Client: My target is a bacterial protein containing a ParE-like toxin domain. The site spans a helix, several strands and a loop.

The target sequence is: MIEIEVGYTAEFIRLYHKLTLDLQEEAKQAIALFRNKINHRQLRVHKLHGRYAGKLAFYINYRYRIIFKYLDKHNKTVALLQVGDHDIYKK

The starting minibinder is: MIFQRGKFVVELIPFKDKDGEDLVKVEVFYVKDYASGKVAVRFIAKEENLEEDLEEMLAFLEQ

In silico complex, binder last:
Amino acid sequence: MIEIEVGYTAEFIRLYHKLTLDLQEEAKQAIALFRNKINHRQLRVHKLHGRYAGKLAFYINYRYRIIFKYLDKHNKTVALLQVGDHDIYKK
Amino acid sequence: MIFQRGKFVVELIPFKDKDGEDLVKVEVFYVKDYASGKVAVRFIAKEENLEEDLEEMLAFLEQ
């Protein structure tokens, strides 16, 4: 099985490092799961709308999520764009 | 493209995503680690934002 290739934006890296160490570990675990499509339902991968049209999200826990987009037509590569709680949508 | 900026070596690999957006894969090395291939940070930037994003990441590595 070929795992999804994950890239990171500068903004994602900055936001990730602002998380507590526990949240950083949860994010790492969720990203590891995300790389295998079999886990996408468990992570509640879903499309976003409005000003986030064309982007998707999944949860790292009950409150925090990662926003991403697919880079290729076959959904084999992604860019992780942002991480945070619901406040990331208020920009 | 490869260039040095201070104590860093930067490699850039341009590409397009599925929507035709111009992106760049960026690998940054400390000069001391370049021969061994140990990457300090790897990230993706929009071509139009590359310089701003690179400066942010280099500043992050300096702290």
């Amino acid at each position: 099985m070929i795992e999804i290739e994950v890239g990171y934006t500068a903004e994602f890296i900055r936001l990730y490092h602002k998380l507590t160490l526990d949240l950083q570990e949860e994010a790492k675990q969720a990203i590891a799961l995300f790389r295998n499509k079999i886990n996408h339902r468990q992570l509640r991968v879903h499309k976003l709308h409005g000003r986030y049209a064309g982007k998707l999200a999944f949860y790292i826990n009950y409150r925090y999520r990662i926003i991403f987009k697919y880079l290729d037509k076959h959904n084999k590569t992604v860019a992780l764009l942002q991480v945070g709680d619901h406040d990331i949508y208020k920009k | 493209m490869i260039f040095q900026r201070g104590k860093f070596v930067v490699e850039l690999i341009p590409f397009k995503d599925k929507d035709g957006e111009d992106l760049v894969k960026v690998e940054v090395f400390y000069v001391k680690d370049y021969a061994s291939g140990k990457v300090a940070v790897r990230f993706i930037a929009k071509e139009e934002n590359l310089e701003e994003d690179l400066e942010e990441m280099l500043a992050f590595l300096e702290q």

Consultant: All structures and effects on binding discussed here are computed predictions, not laboratory measurements. Initially, the binder's sheet and an adjoining loop meet the target's strands and loop, while its second helix lies against the target's helix.

Client: What does F15H+I44R do to the binder?

Consultant: That design is far inferior to the start by the score. Binder Phe15, on strand two, originally rests on target Leu71. Binder Ile44, on strand four, covers target Gly7 and shares a backbone hydrogen bond with target Tyr8. Afterwards no reliable pose emerges. Polar side chains may suit this greasy patch poorly, though neither swap is tested alone.

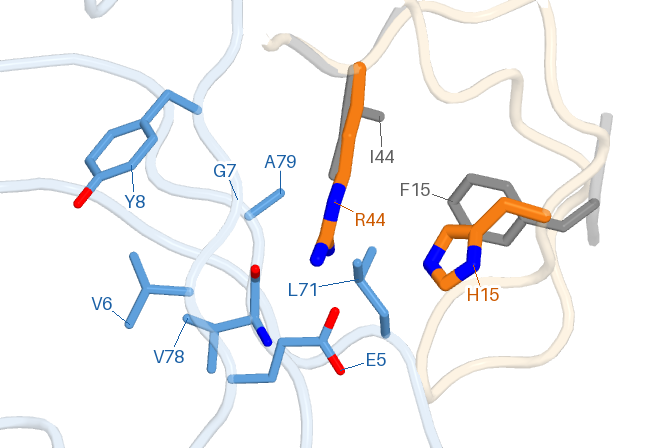
F15H+I44R overlaid on the starting pose near target Gly7, Tyr8 and Leu71, with old side chains gray, new ones orange and target residues blue. Here and below, any dashes link polar atoms that lie close in one sampled model; some don't hold up in repeat predictions, and the text doesn't count them.

Client: And F15L+D53S?

Consultant: It is predicted to destabilize the complex greatly. Binder Asp53, on helix two, starts against target Ala10, but the new design cannot be placed with confidence. Leucine keeps position 15 hydrophobic, so the lost ring, the lost carboxylate or both could matter.

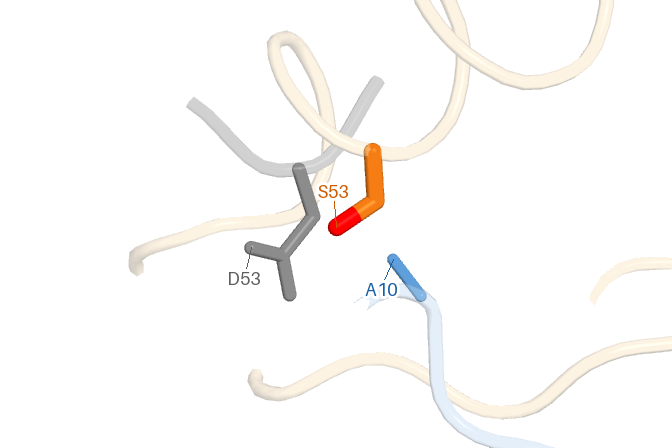
D53S beside target Ala10.

Client: How does D17W+D53M fare?

Consultant: By the score, it is far inferior. Binder Asp17, on strand two, forms a salt bridge with target Lys69 and touches target Leu71. Tryptophan cannot supply that charge, a possible cause, but position 53 changes too and the resulting pose is uncertain.

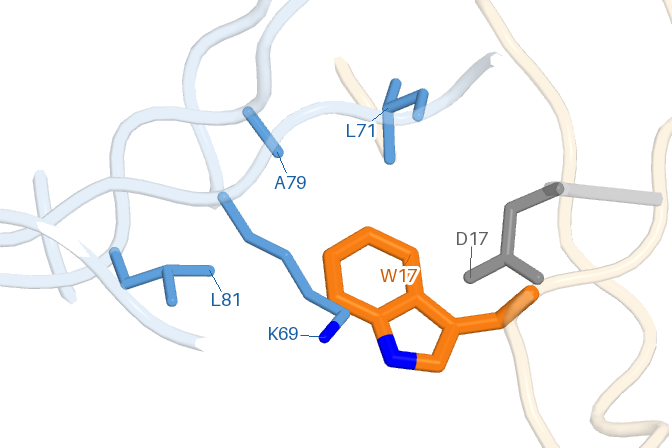
D17W near target Lys69, Leu71, Ala79 and Leu81.

Client: What about R42Q+I44V, both on strand four?

Consultant: This design is inferior by the score. Binder Gln42 only grazes target Tyr8 and Ile13, as the arginine does, and binder Val44 keeps the contact with target Gly7 and the backbone bond to Tyr8. These contacts do not explain the decline.

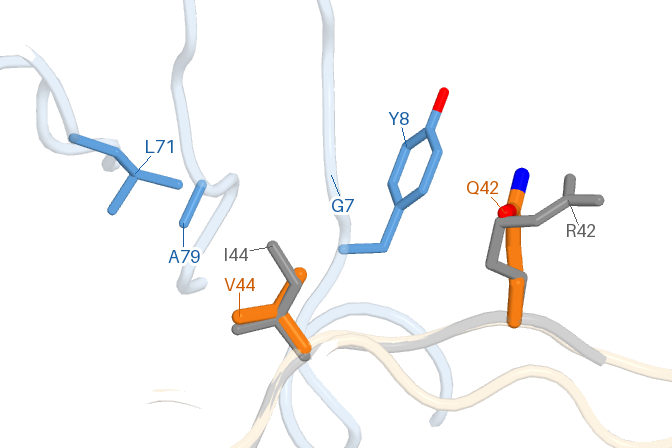
R42Q+I44V near target Gly7, Tyr8, Leu71 and Ala79.

Client: What happens with I44S+F60H?

Consultant: The pair is predicted to destabilize the complex severely, leaving no dependable pose. In the start, binder Ile44 covers target Gly7, and binder Phe60, on helix two, leans on target His17. Both replacements are smaller and more polar, so they may thin out hydrophobic packing at separate places.

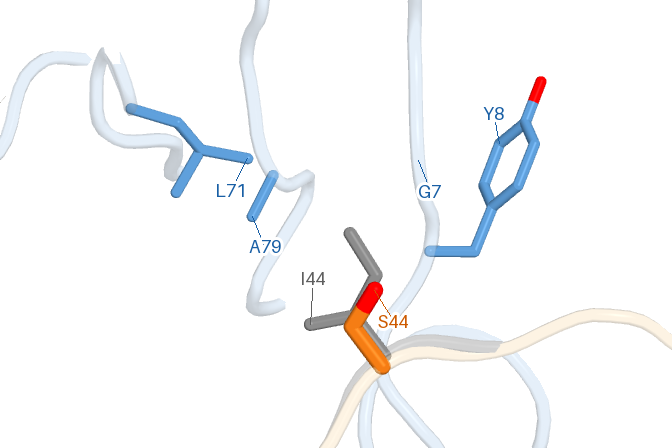
I44S overlaid on the starting pose near target Gly7, Tyr8, Leu71 and Ala79.

Client: And D53P+E56D?

Consultant: It is far inferior by the score. Binder Asp53 originally meets target Ala10, and binder Glu56 pairs with target Arg14, but the new placement is unresolved. Proline may disrupt the helix carrying both, and aspartate has less reach than glutamate.

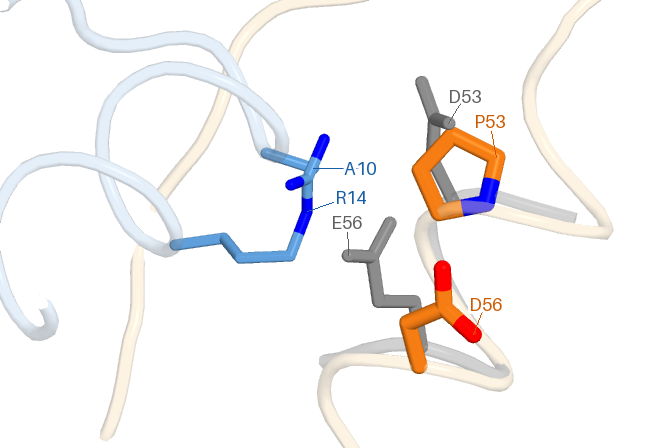
D53P+E56D overlaid on the starting pose beside target Ala10 and Arg14.

Client: What does K18N do alone?

Consultant: It is predicted to destabilize the complex strongly. Binder Lys18, in a loop, lies along target Tyr70, Leu71, Asp72 and Lys73. Asparagine keeps the backbone bond to target Leu71 but loses Tyr70 and Lys73. Lysine's length seems valuable, and a new salt bridge from binder Asp19 to target Lys69 does not compensate.

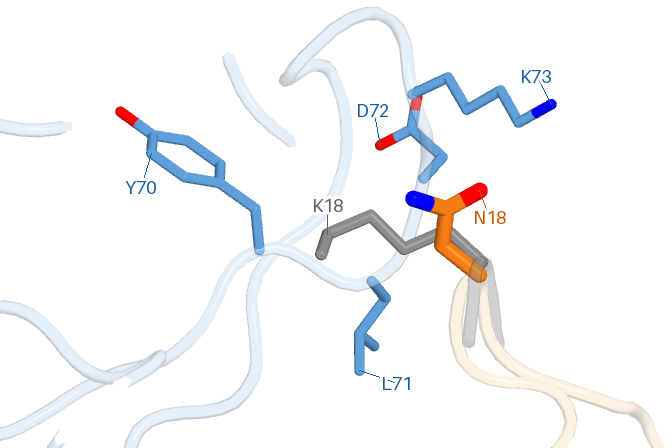
K18N beside target Tyr70, Leu71, Asp72 and Lys73.

Client: How about R42Q+E48K?

Consultant: It is roughly level with the start by the score. Binder position 42 still just brushes target Tyr8 and Ile13, and loop position 48 makes no lasting contact with either charge. Neither side chain appears to contribute much here. The start remains the current lead.

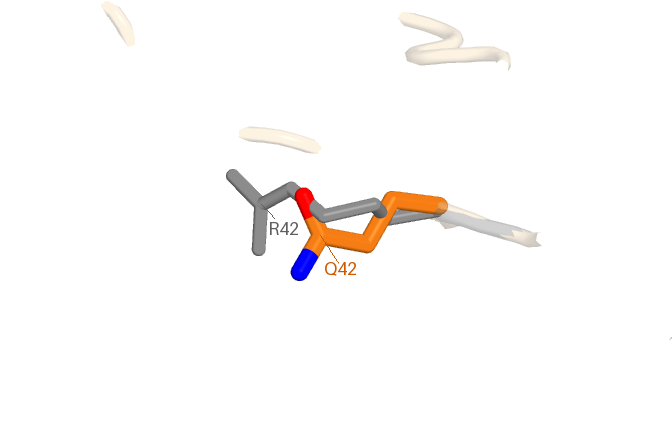
R42Q, with no target residue close enough to be drawn.

Client: And D53L by itself?

Consultant: That swap is predicted to destabilize the complex greatly. Binder Asp53's contact with target Ala10 gives way to an uncertain pose. A hydrophobic neighbor for alanine sounds reasonable, but this spot may prefer something short and polar. The original contact alone does not explain so large an effect.

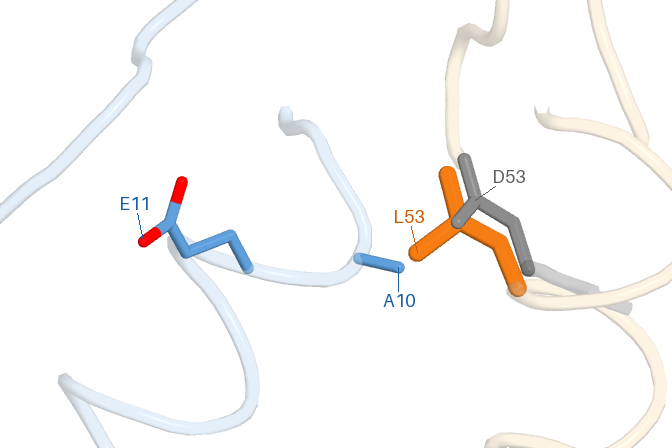
D53L overlaid on the starting pose near target Ala10 and Glu11.

Client: What comes of D17E+D53E?

Consultant: The design is far inferior by the score. The binder's aspartates meet target Lys69, Leu71 and Ala10, whereas the glutamates yield no trustworthy placement. Both charges survive, which suggests that side-chain length matters at one position at least.

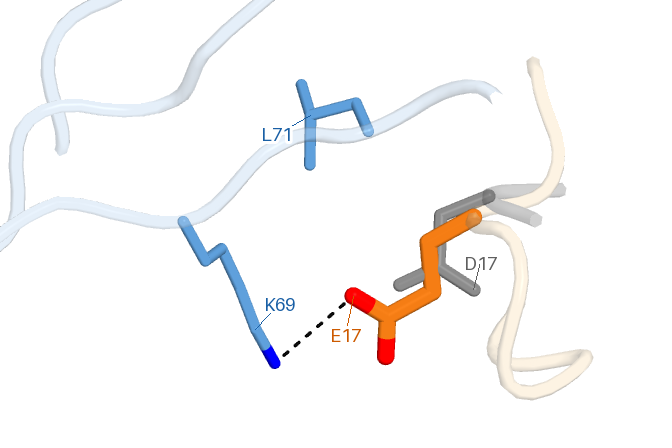
D17E near target Lys69 and Leu71.

Client: What about I44V+E56D?

Consultant: By the score, it is inferior. Binder Val44 retains target Gly7 and the backbone bond to Tyr8, and binder Asp56 still pairs with target Arg14. Shorter side chains might fit less snugly, but the contacts show no clear cause.

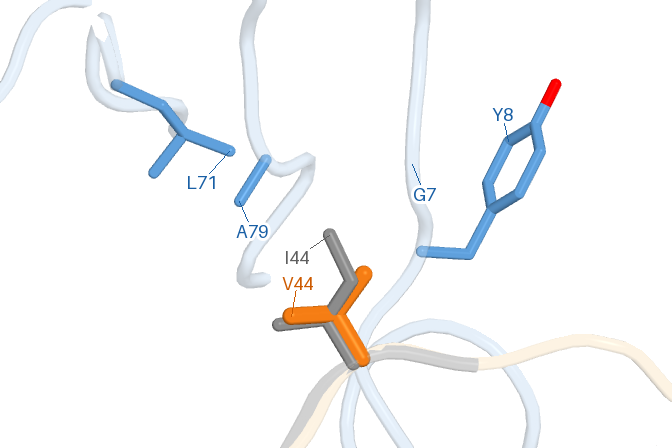
I44V near target Gly7, Tyr8, Leu71 and Ala79.

Client: And K25W+V26S, on strand three?

Consultant: This pair is predicted to stabilize the complex and becomes the current lead. Binder Lys25 scarcely reaches target Glu5, whereas tryptophan spreads across target Glu5, Val6, Gly7, Leu71 and Thr77. Its broad ring plausibly fills space over the glycine. Binder position 26 has no persistent target contact before or after, though an indirect contribution remains possible.

Elsewhere, binder Arg42 gains a backbone bond to target Tyr8, binder Phe43 settles against target Thr9 and Ala10, and binder Met57 leaves that alanine.

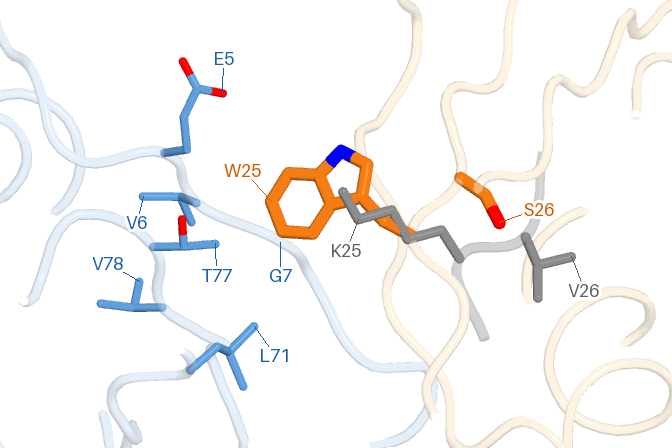
K25W+V26S with target Glu5, Val6, Gly7, Leu71 and Thr77.

Client: What does I44V do on that background?

Consultant: It is superior by the score and is carried forward. Binder Ile44 here touches target Gly7, Tyr8, Thr9, Leu71 and Ala79. Valine keeps Gly7, Ala79 and the backbone bond to Tyr8, while binder Arg42 gains contact with target Glu5. A smaller residue may fit better alongside binder Trp25. The earlier valine designs lack that tryptophan, but each also carries another swap, so this is an inference.

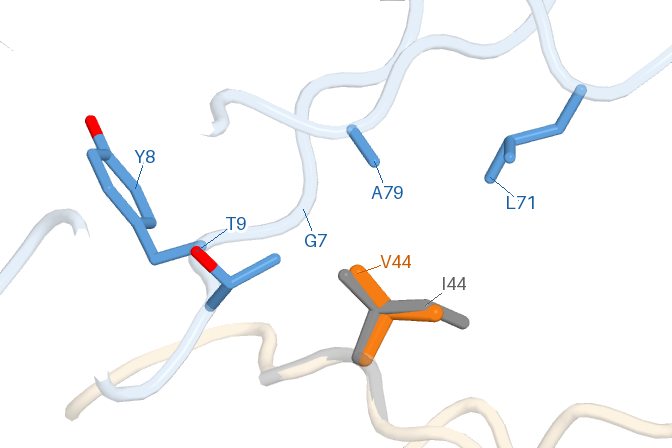
I44V among target Gly7, Tyr8, Thr9, Leu71 and Ala79.

Client: How does K18E+F43W compare?

Consultant: It is far inferior to the current lead by the score. Binder Glu18 touches target Asp72 and Lys73 and bonds to the latter's backbone, but gives up target Tyr70 and Leu71, including the backbone bond. On strand four, binder Trp43 meets target Tyr8 instead of Thr9 and Ala10. Binder Asp17 also loses target Leu71, and binder Val44 loses target Gly7, suggesting a wider shift.

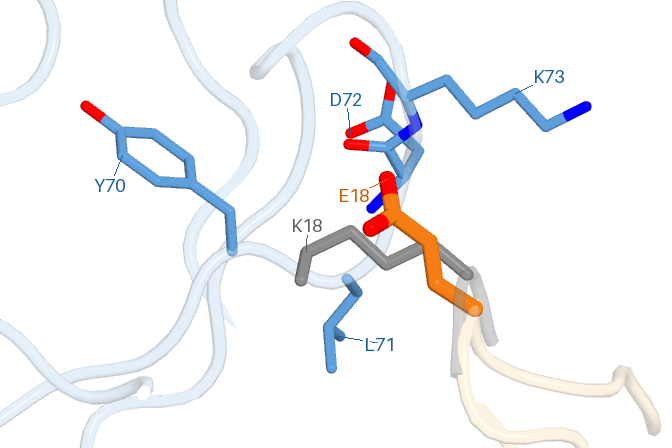
K18E beside target Tyr70, Leu71, Asp72 and Lys73.

Client: And V41I+F43A?

Consultant: These swaps are predicted to stabilize the complex, and both join the current lead. On strand four, binder Val41 touches target Tyr8, and the larger isoleucine also reaches target Ile13. Binder Ala43 surrenders phenylalanine's contacts with target Thr9 and Ala10 and merely skims Tyr8. Added hydrophobic contact, reduced crowding or both could be responsible.

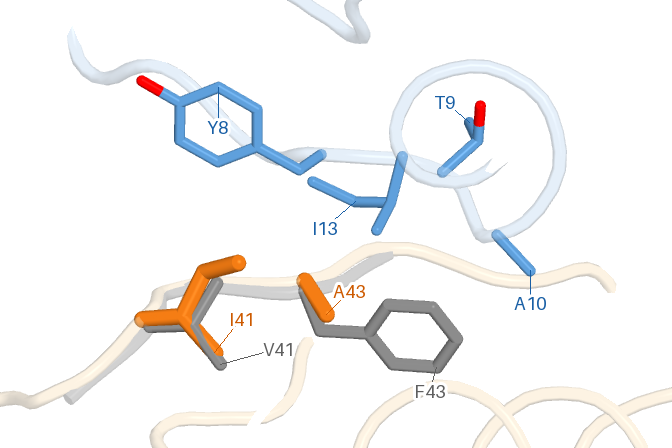
V41I+F43A near target Tyr8, Thr9, Ala10 and Ile13.

Client: What about I41Y+E56R?

Consultant: That design is predicted to destabilize the complex sharply. Binder Tyr41 still contacts target Tyr8 and Ile13. Binder Arg56, however, loses glutamate's packing and salt bridge with target Arg14 and only grazes Ala10. Repulsion between the arginines is plausible, although tyrosine's bulk may also contribute.

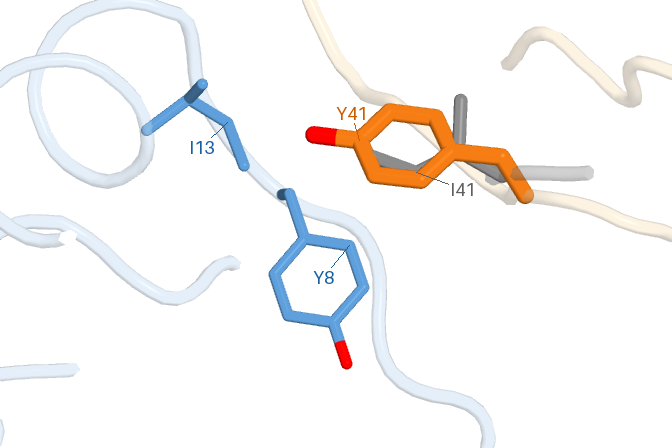
I41Y beside target Tyr8 and Ile13.

Client: How does D17Y+R42G turn out?

Consultant: It is far inferior by the score, with no reliable pose. In the current lead, binder Asp17 pairs with target Lys69, while binder Arg42 now forms a salt bridge with target Glu5 besides its backbone bond to Tyr8. The swaps remove both charges, and glycine may loosen the strand.

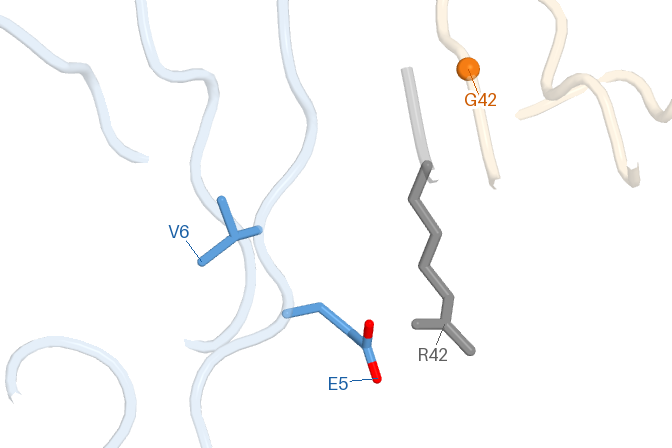
R42G overlaid on the current lead's pose near target Glu5 and Val6.

Client: And D53Q+M57L?

Consultant: By the score, it is inferior. On helix two, binder Gln53 keeps target Ala10 and adds a hydrogen bond to the backbone of Tyr8, while binder Leu57 touches target Ile13 as methionine does. Yet binder Glu21 loses its salt bridge to target Lys69, and binder Phe60 loses target Arg14. Those losses may outweigh the new bond.

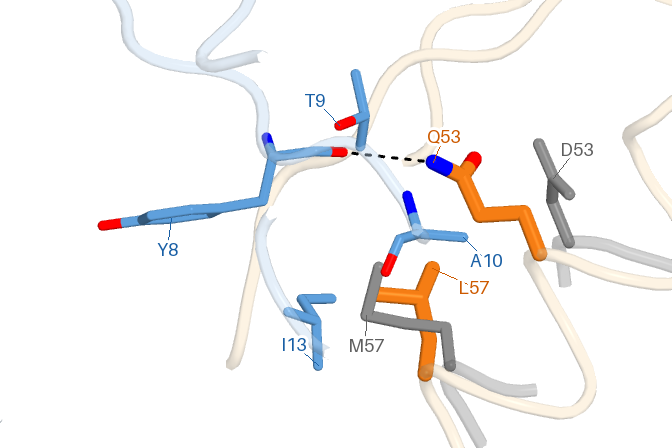
D53Q+M57L near target Tyr8, Thr9, Ala10 and Ile13.

Client: Which design is best overall?

Consultant: The one carrying K25W+V26S+V41I+F43A+I44V. It is far superior to the start by the score, and its interface is predicted with confidence.

Its sequence is: MIFQRGKFVVELIPFKDKDGEDLVWSEVFYVKDYASGKVAIRAVAKEENLEEDLEEMLAFLEQ

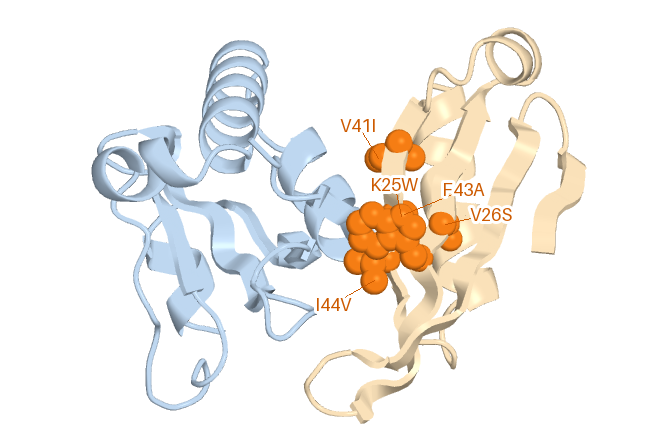
The whole final complex, with the target pale blue, the binder pale orange and side chains that differ from the start as orange spheres.

Client: So what does this target want from a binder?

Consultant: The predictions favor hydrophobic cover for the target's strands: a broad aromatic at binder position 25, phenylalanine at 15 and compact valine at 44. Isoleucine at 41 is favored together with alanine at 43, while the backbones of 42 and 44 bond to target Tyr8. Binder Met57 and Phe60 cover the target's helix, and the long binder Lys18 follows its loop.

Around these, the predictions favor complementary charges: binder Asp17 and Glu21 for target Lys69, binder Arg42 for target Glu5, and binder Glu56 for target Arg14.

In the binder, they argue against shortening Lys18 or replacing Asp53. They also disfavor polar residues at 44, aromatics at 17 and a positive charge at 56, though that evidence comes only from paired swaps.